Side-chain changes in a minibinder directed at a RelE/ParE family toxin

The target is a type II toxin-antitoxin system RelE/ParE family toxin from Pseudomonadaceae.

Target sequence: MAQKKRDINESSRKPLHISFYPEKSVLKEMSKLPARERDRFLLNLQLKAANEDLTCDSSPLSSLGHGVYELCINGSPAWRCIYYTGLPGQLVVMHACEKTTNGQDRQIKNVVGKRMKALRNEPKAA

Starting binder sequence: SKEFLMSLDYDNPGNSKIALMALLKYPEFYSKDYGHEKIKKIKEDGEKVFSKKEVKGLNKLLKEAKELIDAQ

Structure prediction before any mutation:
Amino acid sequence: MAQKKRDINESSRKPLHISFYPEKSVLKEMSKLPARERDRFLLNLQLKAANEDLTCDSSPLSSLGHGVYELCINGSPAWRCIYYTGLPGQLVVMHACEKTTNGQDRQIKNVVGKRMKALRNEPKAA
Amino acid sequence: SKEFLMSLDYDNPGNSKIALMALLKYPEFYSKDYGHEKIKKIKEDGEKVFSKKEVKGLNKLLKEAKELIDAQ
């Protein structure tokens, strides 16, 4: 029976290494989040890297390709953290932001799409 | 990266979750005593701010961090 294509890290038993790409930009975005939401995202990124159950919602962003997901903190305001698991042994944080409108999904996809294109063009480096 | 994570003020309660990332990613930079001390502080700080479900997840990560530190 054919399975849909799996995330390259889906069956890993070893913890993934968390990185940020682009490092300066994403770390700055994380630092702008309120401390509580930032801490919850960091906990969930580490849970994901350890292949443990998450405590907040996570959904694929399939239009950006296999392995791209968003962590969601809902409410008013709502918050998003985008990560990528398509590189072996890695969990790459791609973006963090407030979601202010329903149209913000397009802006998130544009930012992450540009970053994914840049990441794929990196010569042998993350 | 490593230098940035190791430069953060881990005694600040708002940085304790970043300290966990450093422990999991770079366990070789911590002695057993120092690593266990940091694990205890991260657990205590998390209990003050996280929900019960989040603390349960945190404790799983802290167990992994302890195993990595003890394996040195």
């Amino acid at each position: 029976m054919a399975q849909k294509k799996r995330d390259i890290n889906e069956s890993s038993r070893k913890p993934l290494h968390i990185s940020f790409y682009p490092e300066k930009s994403v770390l700055k975005e994380m630092s702008k989040l309120p401390a509580r939401e930032r801490d919850r995202f960091l906990l969930n990124l580490q849970l994901k890297a350890a292949n443990e159950d998450l405590t907040c919602d996570s959904s694929p962003l399939s239009s950006l390709g296999h392995g791209v997901y968003e962590l969601c903190i809902n409410g008013s305001p709502a918050w998003r953290c985008i990560y990528y698991t398509g590189l072996p042994g890695q969990l790459v944080v791609m973006h963090a932001c407030e979601k202010t409108t329903n149209g913000q999904d397009r802006q998130i996809k544009n930012v992450v799409g540009k970053r994914m294109k840049a990441l794929r063009n990196e010569p042998k480096a993350a | 990266s490593k230098e940035f994570l190791m430069s953060l003020d881990y005694d600040n309660p708002g940085n304790s979750k970043i300290a966990l990332m450093a422990l999991l990613k770079y366990p070789e930079f911590y002695s057993k005593d120092y690593g266990h001390e940091k694990i205890k502080k991260i657990k205590e700080d998390g209990e003050k701010v996280f929900s019960k479900k989040e603390v349960k997840g945190l404790n799983k990560l802290l167990k992994e961090a302890k195993e990595l530190i003890d394996a040195q």

All structures here are predicted, and every judgment of binding is computed from their interfaces rather than measured.

(1) The first design has tyrosine in place of Phe4, in the binder's first helix, and leucine in place of Phe50, in a loop. It ranks far worse than the start, which remains the running best. Originally Phe4 rests on target Leu27, and Phe50 on target Asp39, Arg40 and Leu43. The variant has no reliably predicted binding mode, and the effects of the added hydroxyl and the lost ring cannot be separated.

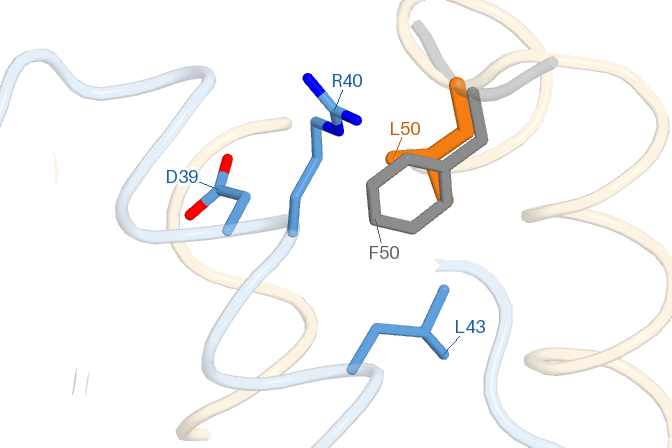
Leucine in place of Phe50 beside target Asp39, Arg40 and Leu43, with the old side chain gray, the new one orange and target residues blue. These views use one predicted model apiece and draw its polar contacts as dashes; some don't hold up in repeat predictions, and the text doesn't count them.

(2) Tyrosine in place of Gly14, in a binder loop, together with phenylalanine in place of Leu61, in helix 4, is strongly disfavored by the calculation. Gly14 grazes target Arg38 and Asp39, while Leu61 lies against target Gln46 and Leu47. With both enlarged, the binder's placement becomes uncertain; either ring might crowd the interface.

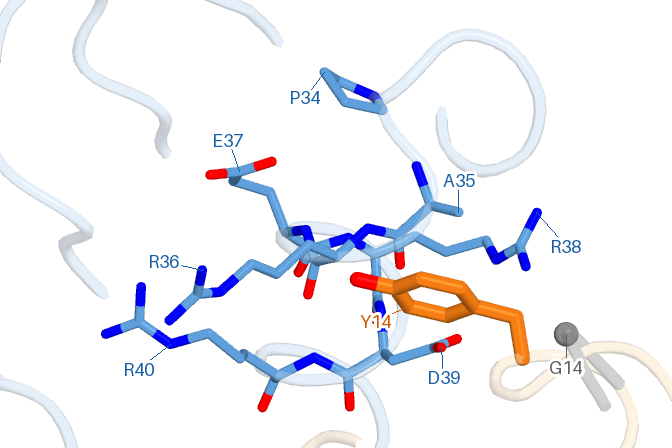
Tyrosine in place of Gly14, with the target stretch from Pro34 to Arg40.

(3) Threonine in place of Met21, in binder helix 2, is predicted to diminish binding sharply. Methionine contacts target Ile18, Phe20 and Gln46, and no dependable complex emerges without it. A short, polar, beta-branched side chain probably cannot cover this largely hydrophobic patch, and it also suits a helix less well.

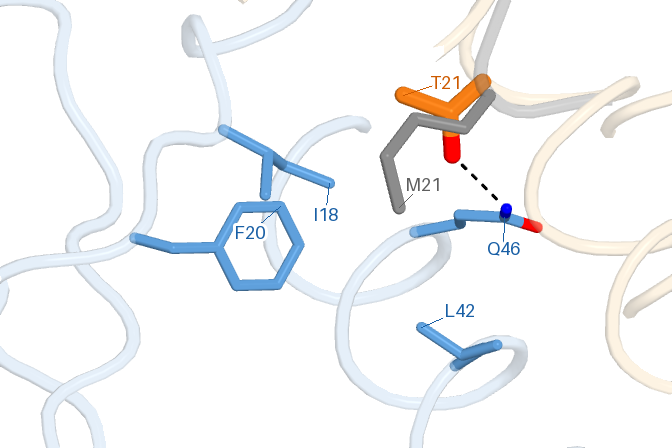
Threonine in place of Met21, near target Ile18, Phe20, Leu42 and Gln46.

(4) With glutamine in place of Glu54, in helix 4, the binder ranks far worse. The glutamate forms a salt bridge with target Arg40 and leans on target Leu43 and Thr55. Glutamine is nearly the same size but neutral, so the loss of a convincing bound arrangement suggests that the negative charge matters.

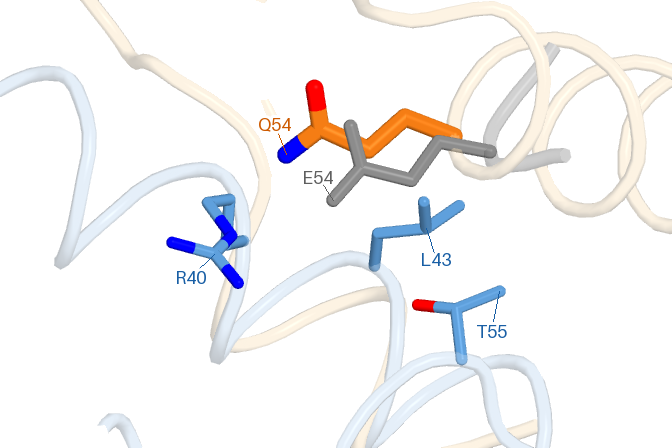
Glutamine in place of Glu54, with target Arg40, Leu43 and Thr55.

(5) The calculation strongly disfavors asparagine in place of Phe50 in the binder. This loop's aromatic ring spreads across target Asp39, Arg40 and Leu43, whereas the variant cannot be positioned with confidence. A small amide is presumably a poor cover for the leucine and the aliphatic stem of the arginine.

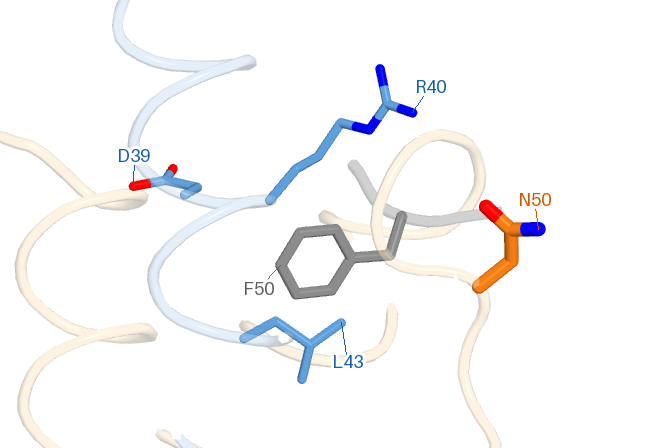
Asparagine in place of Phe50, beside target Asp39, Arg40 and Leu43.

(6) Phenylalanine in place of Gly57, in binder helix 4, ranks far worse than the running best. Glycine only brushes target Leu47, which might suggest a gap to fill, yet the ring leaves the complex poorly defined. The helix may approach the target too closely here to admit so large a group.

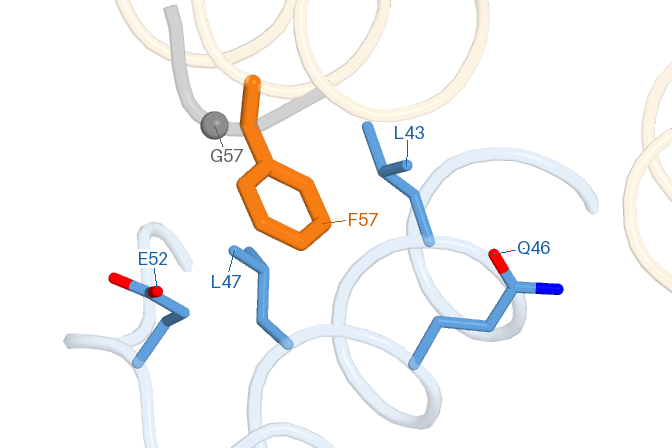
Phenylalanine in place of Gly57, among target Leu43, Gln46, Leu47 and Glu52.

(7) Valine in place of Lys53, also in binder helix 4, is predicted to diminish binding greatly. Lysine lies along target Thr55; the valine design yields no trustworthy contacts. Shorter reach and weaker helix preference could both contribute, although this modest contact hardly explains so large an effect.

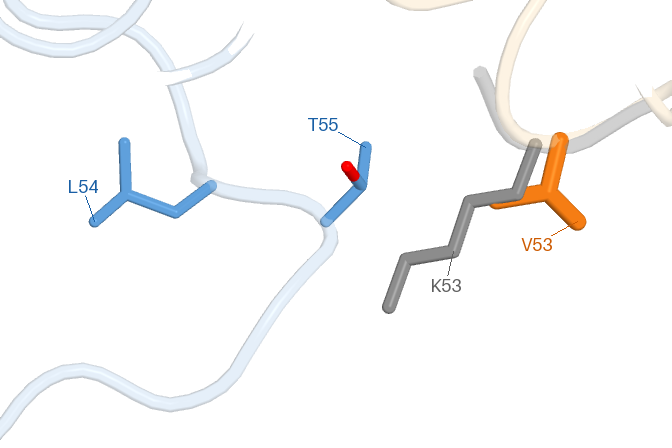
Valine in place of Lys53, next to target Leu54 and Thr55.

(8) A binder with asparagine in place of Leu61 is heavily disfavored by the calculation. Leucine fits against target Gln46 and Leu47, and its replacement leaves the docking unresolved. The likely cost is losing nonpolar contact while placing an amide where its hydrogen bonds are hard to satisfy.

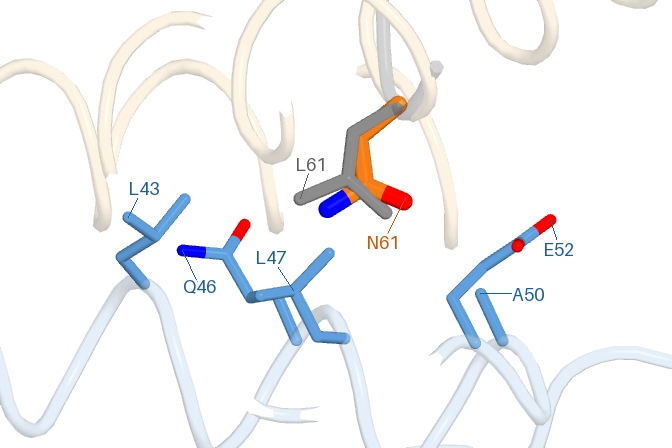
Asparagine in place of Leu61, with target Leu43, Gln46, Leu47, Ala50 and Glu52.

(9) Glutamine in place of Lys25, in binder helix 2, is predicted to boost binding greatly, and this design becomes the running best. Glutamine keeps lysine's hydrogen bond to the backbone of target Ile18 and adds close contact with target His17 and Ile18. A neutral amide, able both to donate and to accept hydrogen bonds, plausibly fits this strand better. Elsewhere, binder Tyr26 now meets target His17, and a like-charge approach between binder Glu64 and target Glu52 disappears.

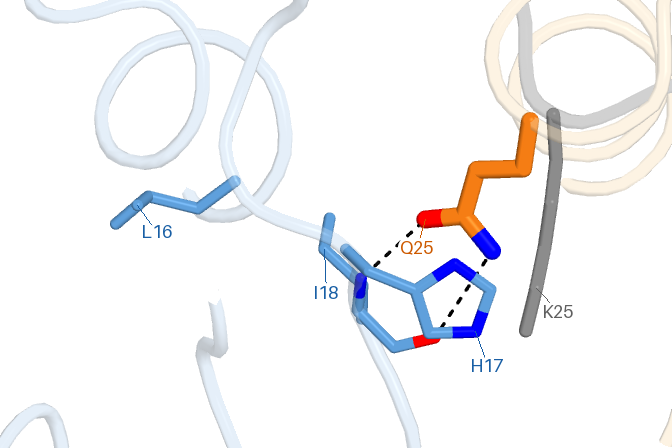
Glutamine in place of Lys25, alongside target Leu16, His17 and Ile18.

(10) Phenylalanine in place of Leu61, made alone on the binder now carrying Gln25, ranks far worse. Leucine's fit against target Gln46 and Leu47 gives way to an unreliable complex. Taken with the asparagine result, this implies that the site selects for shape as well as hydrophobicity.

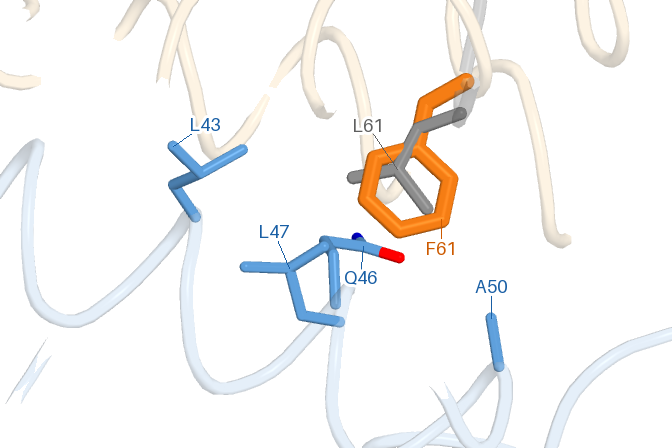
Phenylalanine in place of Leu61, facing target Leu43, Gln46, Leu47 and Ala50.

(11) Arginine in place of Lys53 and glutamine in place of Glu54, neighbors in binder helix 4, are together strongly disfavored by the calculation. Both original residues touch target Thr55, and Glu54 pairs with target Arg40; the variant has no well-defined placement. Glutamine alone is damaging in design 4 and may suffice here, leaving arginine's effect unknown.

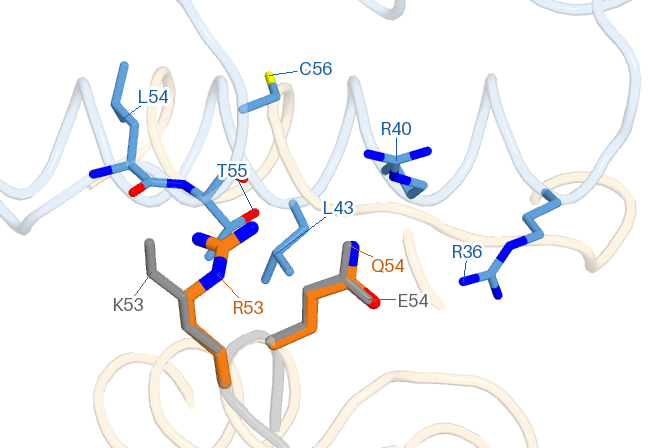
Glutamine in place of Glu54 and arginine in place of Lys53, near target Arg36, Arg40, Leu43 and Thr55.

(12) Leucine in place of Lys17, in binder helix 2, ranks better and joins Gln25 in the running best. The change gives up a salt bridge to target Asp39 but retains contact with target Asp39 and Leu42, along with the backbone hydrogen bond to target Gln46. It also reaches target Leu43. Nonpolar packing against the adjacent leucines appears to outweigh the ion pair.

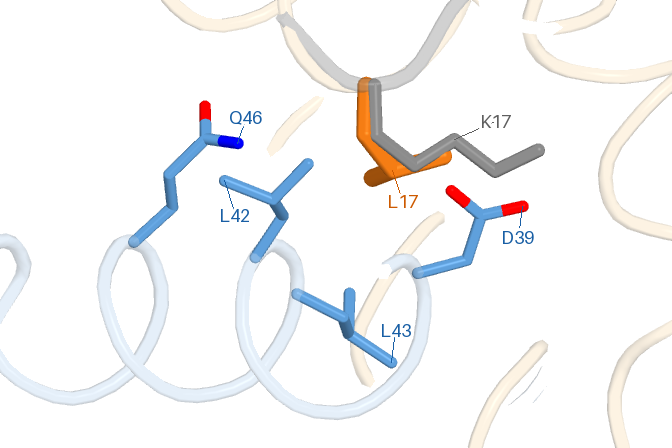
Leucine in place of Lys17, with target Asp39, Leu42, Leu43 and Gln46.

(13) With leucine in place of Met21, the binder ranks about the same, so methionine stays. Leucine preserves the contacts with target Ile18, Phe20 and Gln46, including the backbone hydrogen bond to the last. Set against threonine, it suggests that this position needs a sizable, helix-compatible hydrophobic residue, with no special need for sulfur.

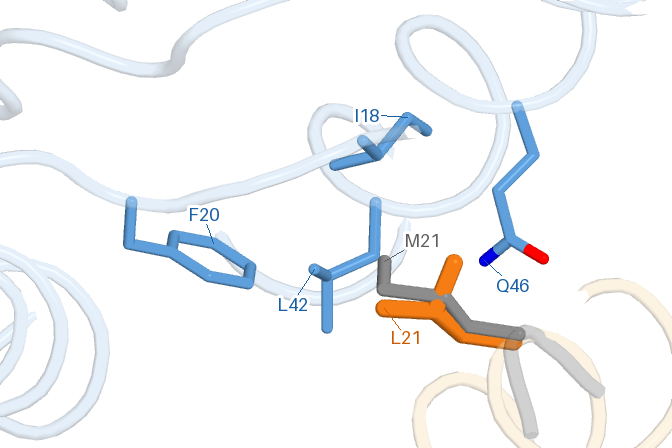
Leucine in place of Met21, near target Ile18, Phe20, Leu42 and Gln46.

(14) Combining tyrosine in place of Phe4 with alanine in place of Leu61 in the binder is predicted to diminish binding sharply. Tyrosine still rests on target Leu27, but alanine makes no persistent contact where leucine meets target Gln46 and Leu47. The contacts point toward the shortened side chain, though neither change is tested alone.

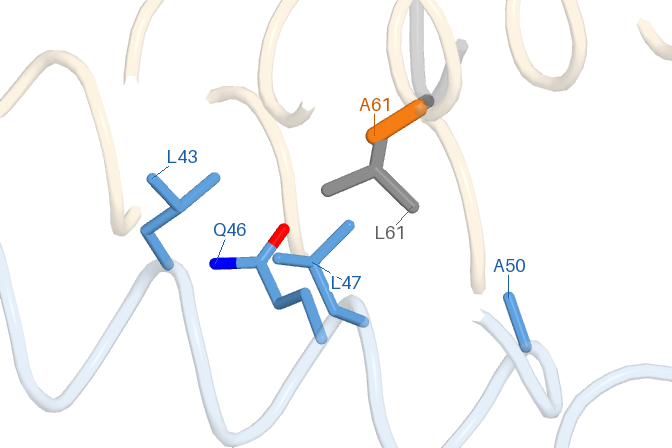
Alanine in place of Leu61, opposite target Leu43, Gln46, Leu47 and Ala50.

(15) A binder carrying alanine in place of Gln25 and tryptophan in place of Glu54 ranks far worse. Alanine lacks the amide that bonds to the backbone of target Ile18, and tryptophan brings a bulky neutral ring to the site of the salt bridge with target Arg40. No credible complex results, and either loss could be responsible.

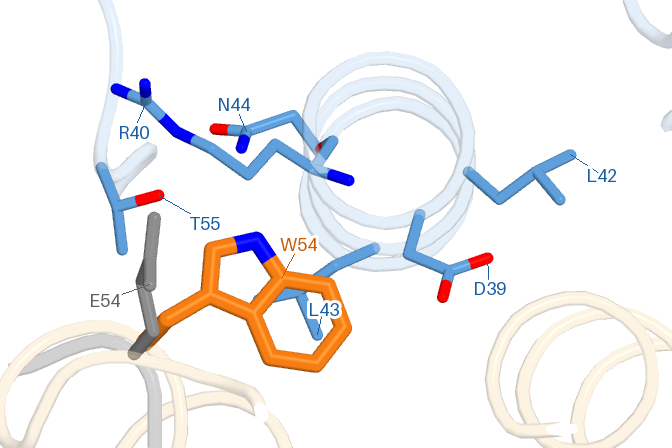
Tryptophan in place of Glu54, with target Asp39, Arg40, Leu43 and Thr55.

(16) Asparagine in place of Lys60, in binder helix 4, leaves predicted binding essentially unchanged and is not carried forward. The salt bridge with target Glu52 becomes a hydrogen bond and close contact with the same residue. A neutral polar partner seems sufficient here, in contrast to binder position 54.

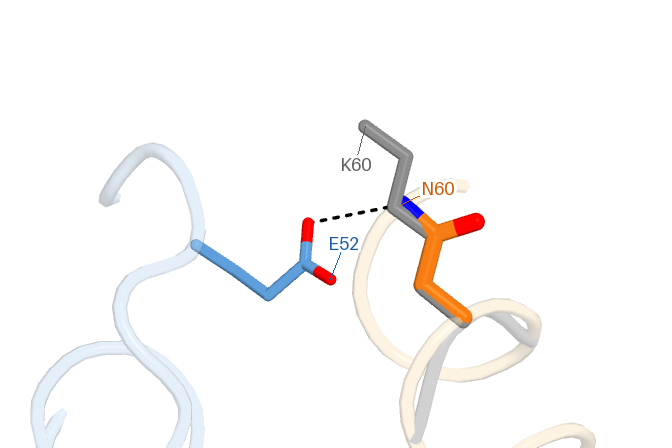
Asparagine in place of Lys60, beside target Glu52.

(17) Arginine in place of Leu17 with lysine in place of Glu54 gives a binder strongly disfavored by the calculation. The first change puts a charge where leucine meets target Leu42 and Leu43, and the second reverses the charge facing target Arg40. Repulsion is a reasonable explanation, but the changes are confounded and the modelled complex is too uncertain to confirm it.

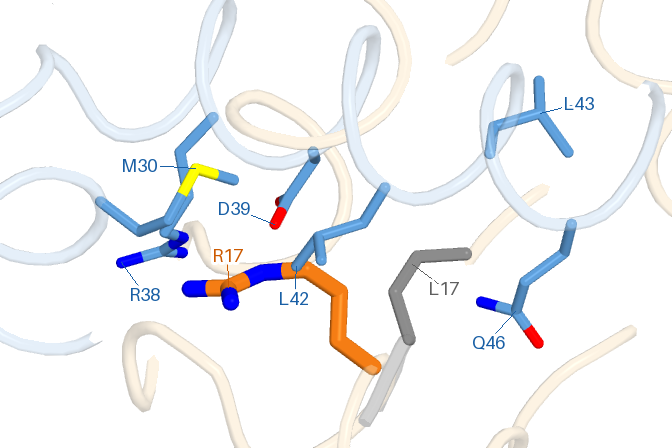
Arginine in place of Leu17, among target Arg38, Asp39, Leu42, Leu43 and Gln46.

(18) Tryptophan in place of Ile18, in binder helix 2, and isoleucine in place of Glu64, in helix 4, are together predicted to boost binding, and both enter the running best. Binder Ile18 contacts only target Leu42, whereas the broad indole also reaches target Phe20 and Leu27. Glu64 skims target Ala50, while Ile64 settles against target Pro15. Both changes add hydrophobic contact, so neither can take sole credit. The gain comes although binder Phe50 loses touch with target Arg40.

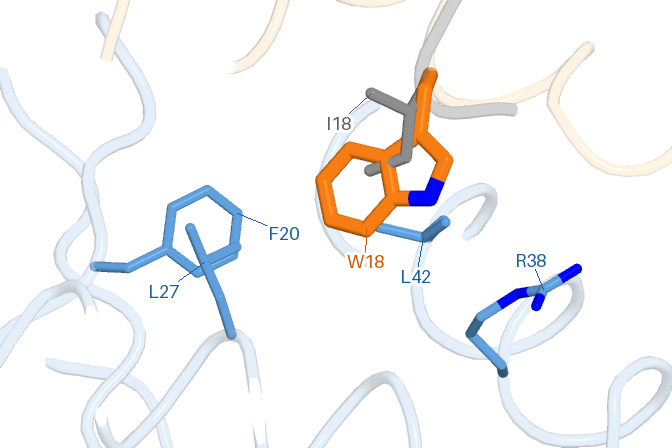
Tryptophan in place of binder Ile18, with target Phe20, Leu27, Arg38 and Leu42.

(19) Tryptophan in place of Phe4, in binder helix 1, with methionine in place of Leu58, in helix 4, ranks about level with the running best, which is retained. Tryptophan maintains the contact with target Leu27, methionine engages target Leu43 more loosely than leucine does, and binder Ser1 loses a hydrogen bond to target Glu23. The changes may each be neutral or may offset one another.

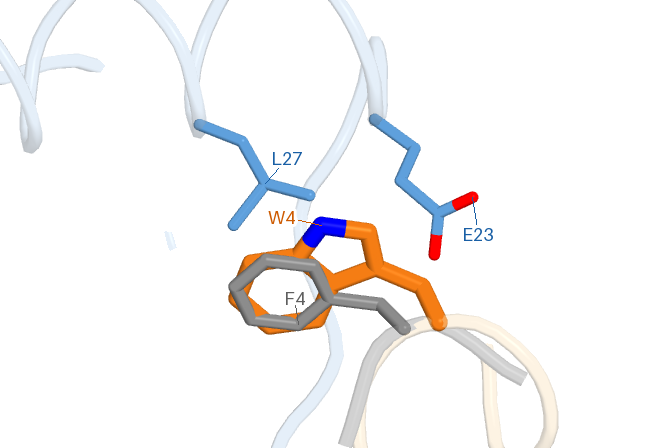
Tryptophan in place of Phe4, near target Glu23 and Leu27.

The best design overall is design 18, which carries Leu17, Trp18, Gln25 and Ile64. It ranks far better than the start, and its interface is predicted with confidence.

Final binder sequence: SKEFLMSLDYDNPGNSLWALMALLQYPEFYSKDYGHEKIKKIKEDGEKVFSKKEVKGLNKLLKIAKELIDAQ

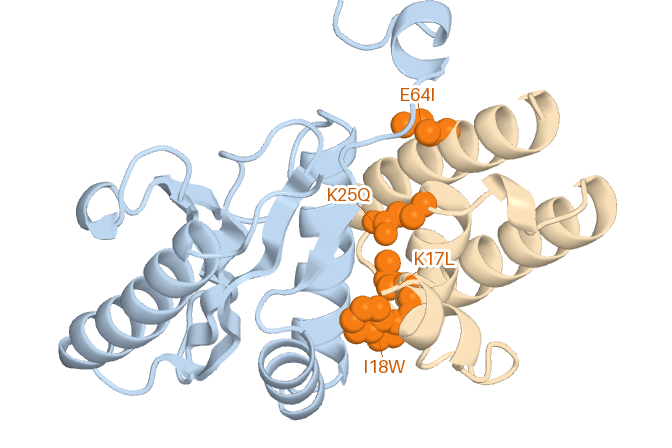
The whole final complex, with the target pale blue, the binder pale orange and side chains that differ from the start as orange spheres.

The predictions favor a binder whose second and fourth helices cover the target's hydrophobic surface. On helix 2, they prefer leucine to lysine at position 17, against target Leu42 and Leu43, and accept methionine or leucine at 21, against target Ile18 and Phe20. Glutamine at 25, lying along target His17 and Ile18 and bonding to the strand's backbone, gives the largest computed gain. Tryptophan at 18, spanning target Phe20, Leu27 and Leu42, is favored jointly with isoleucine at 64, beside target Pro15.

In and before binder helix 4, the calculation favors keeping phenylalanine at 50 over target Leu43, lysine at 53 by target Thr55, glutamate at 54 opposite target Arg40 (and, in the final complex, Arg36), and leucine at 61 against target Gln46 and Leu47. Binder position 60 accepts lysine or asparagine, and tryptophan at 4 is tolerated together with methionine at 58. The predictions argue against threonine at 21, asparagine at 50, valine at 53, removing the negative charge at 54, a bulky ring at 57, and a polar or aromatic replacement at 61, where shortening the side chain is probably costly too.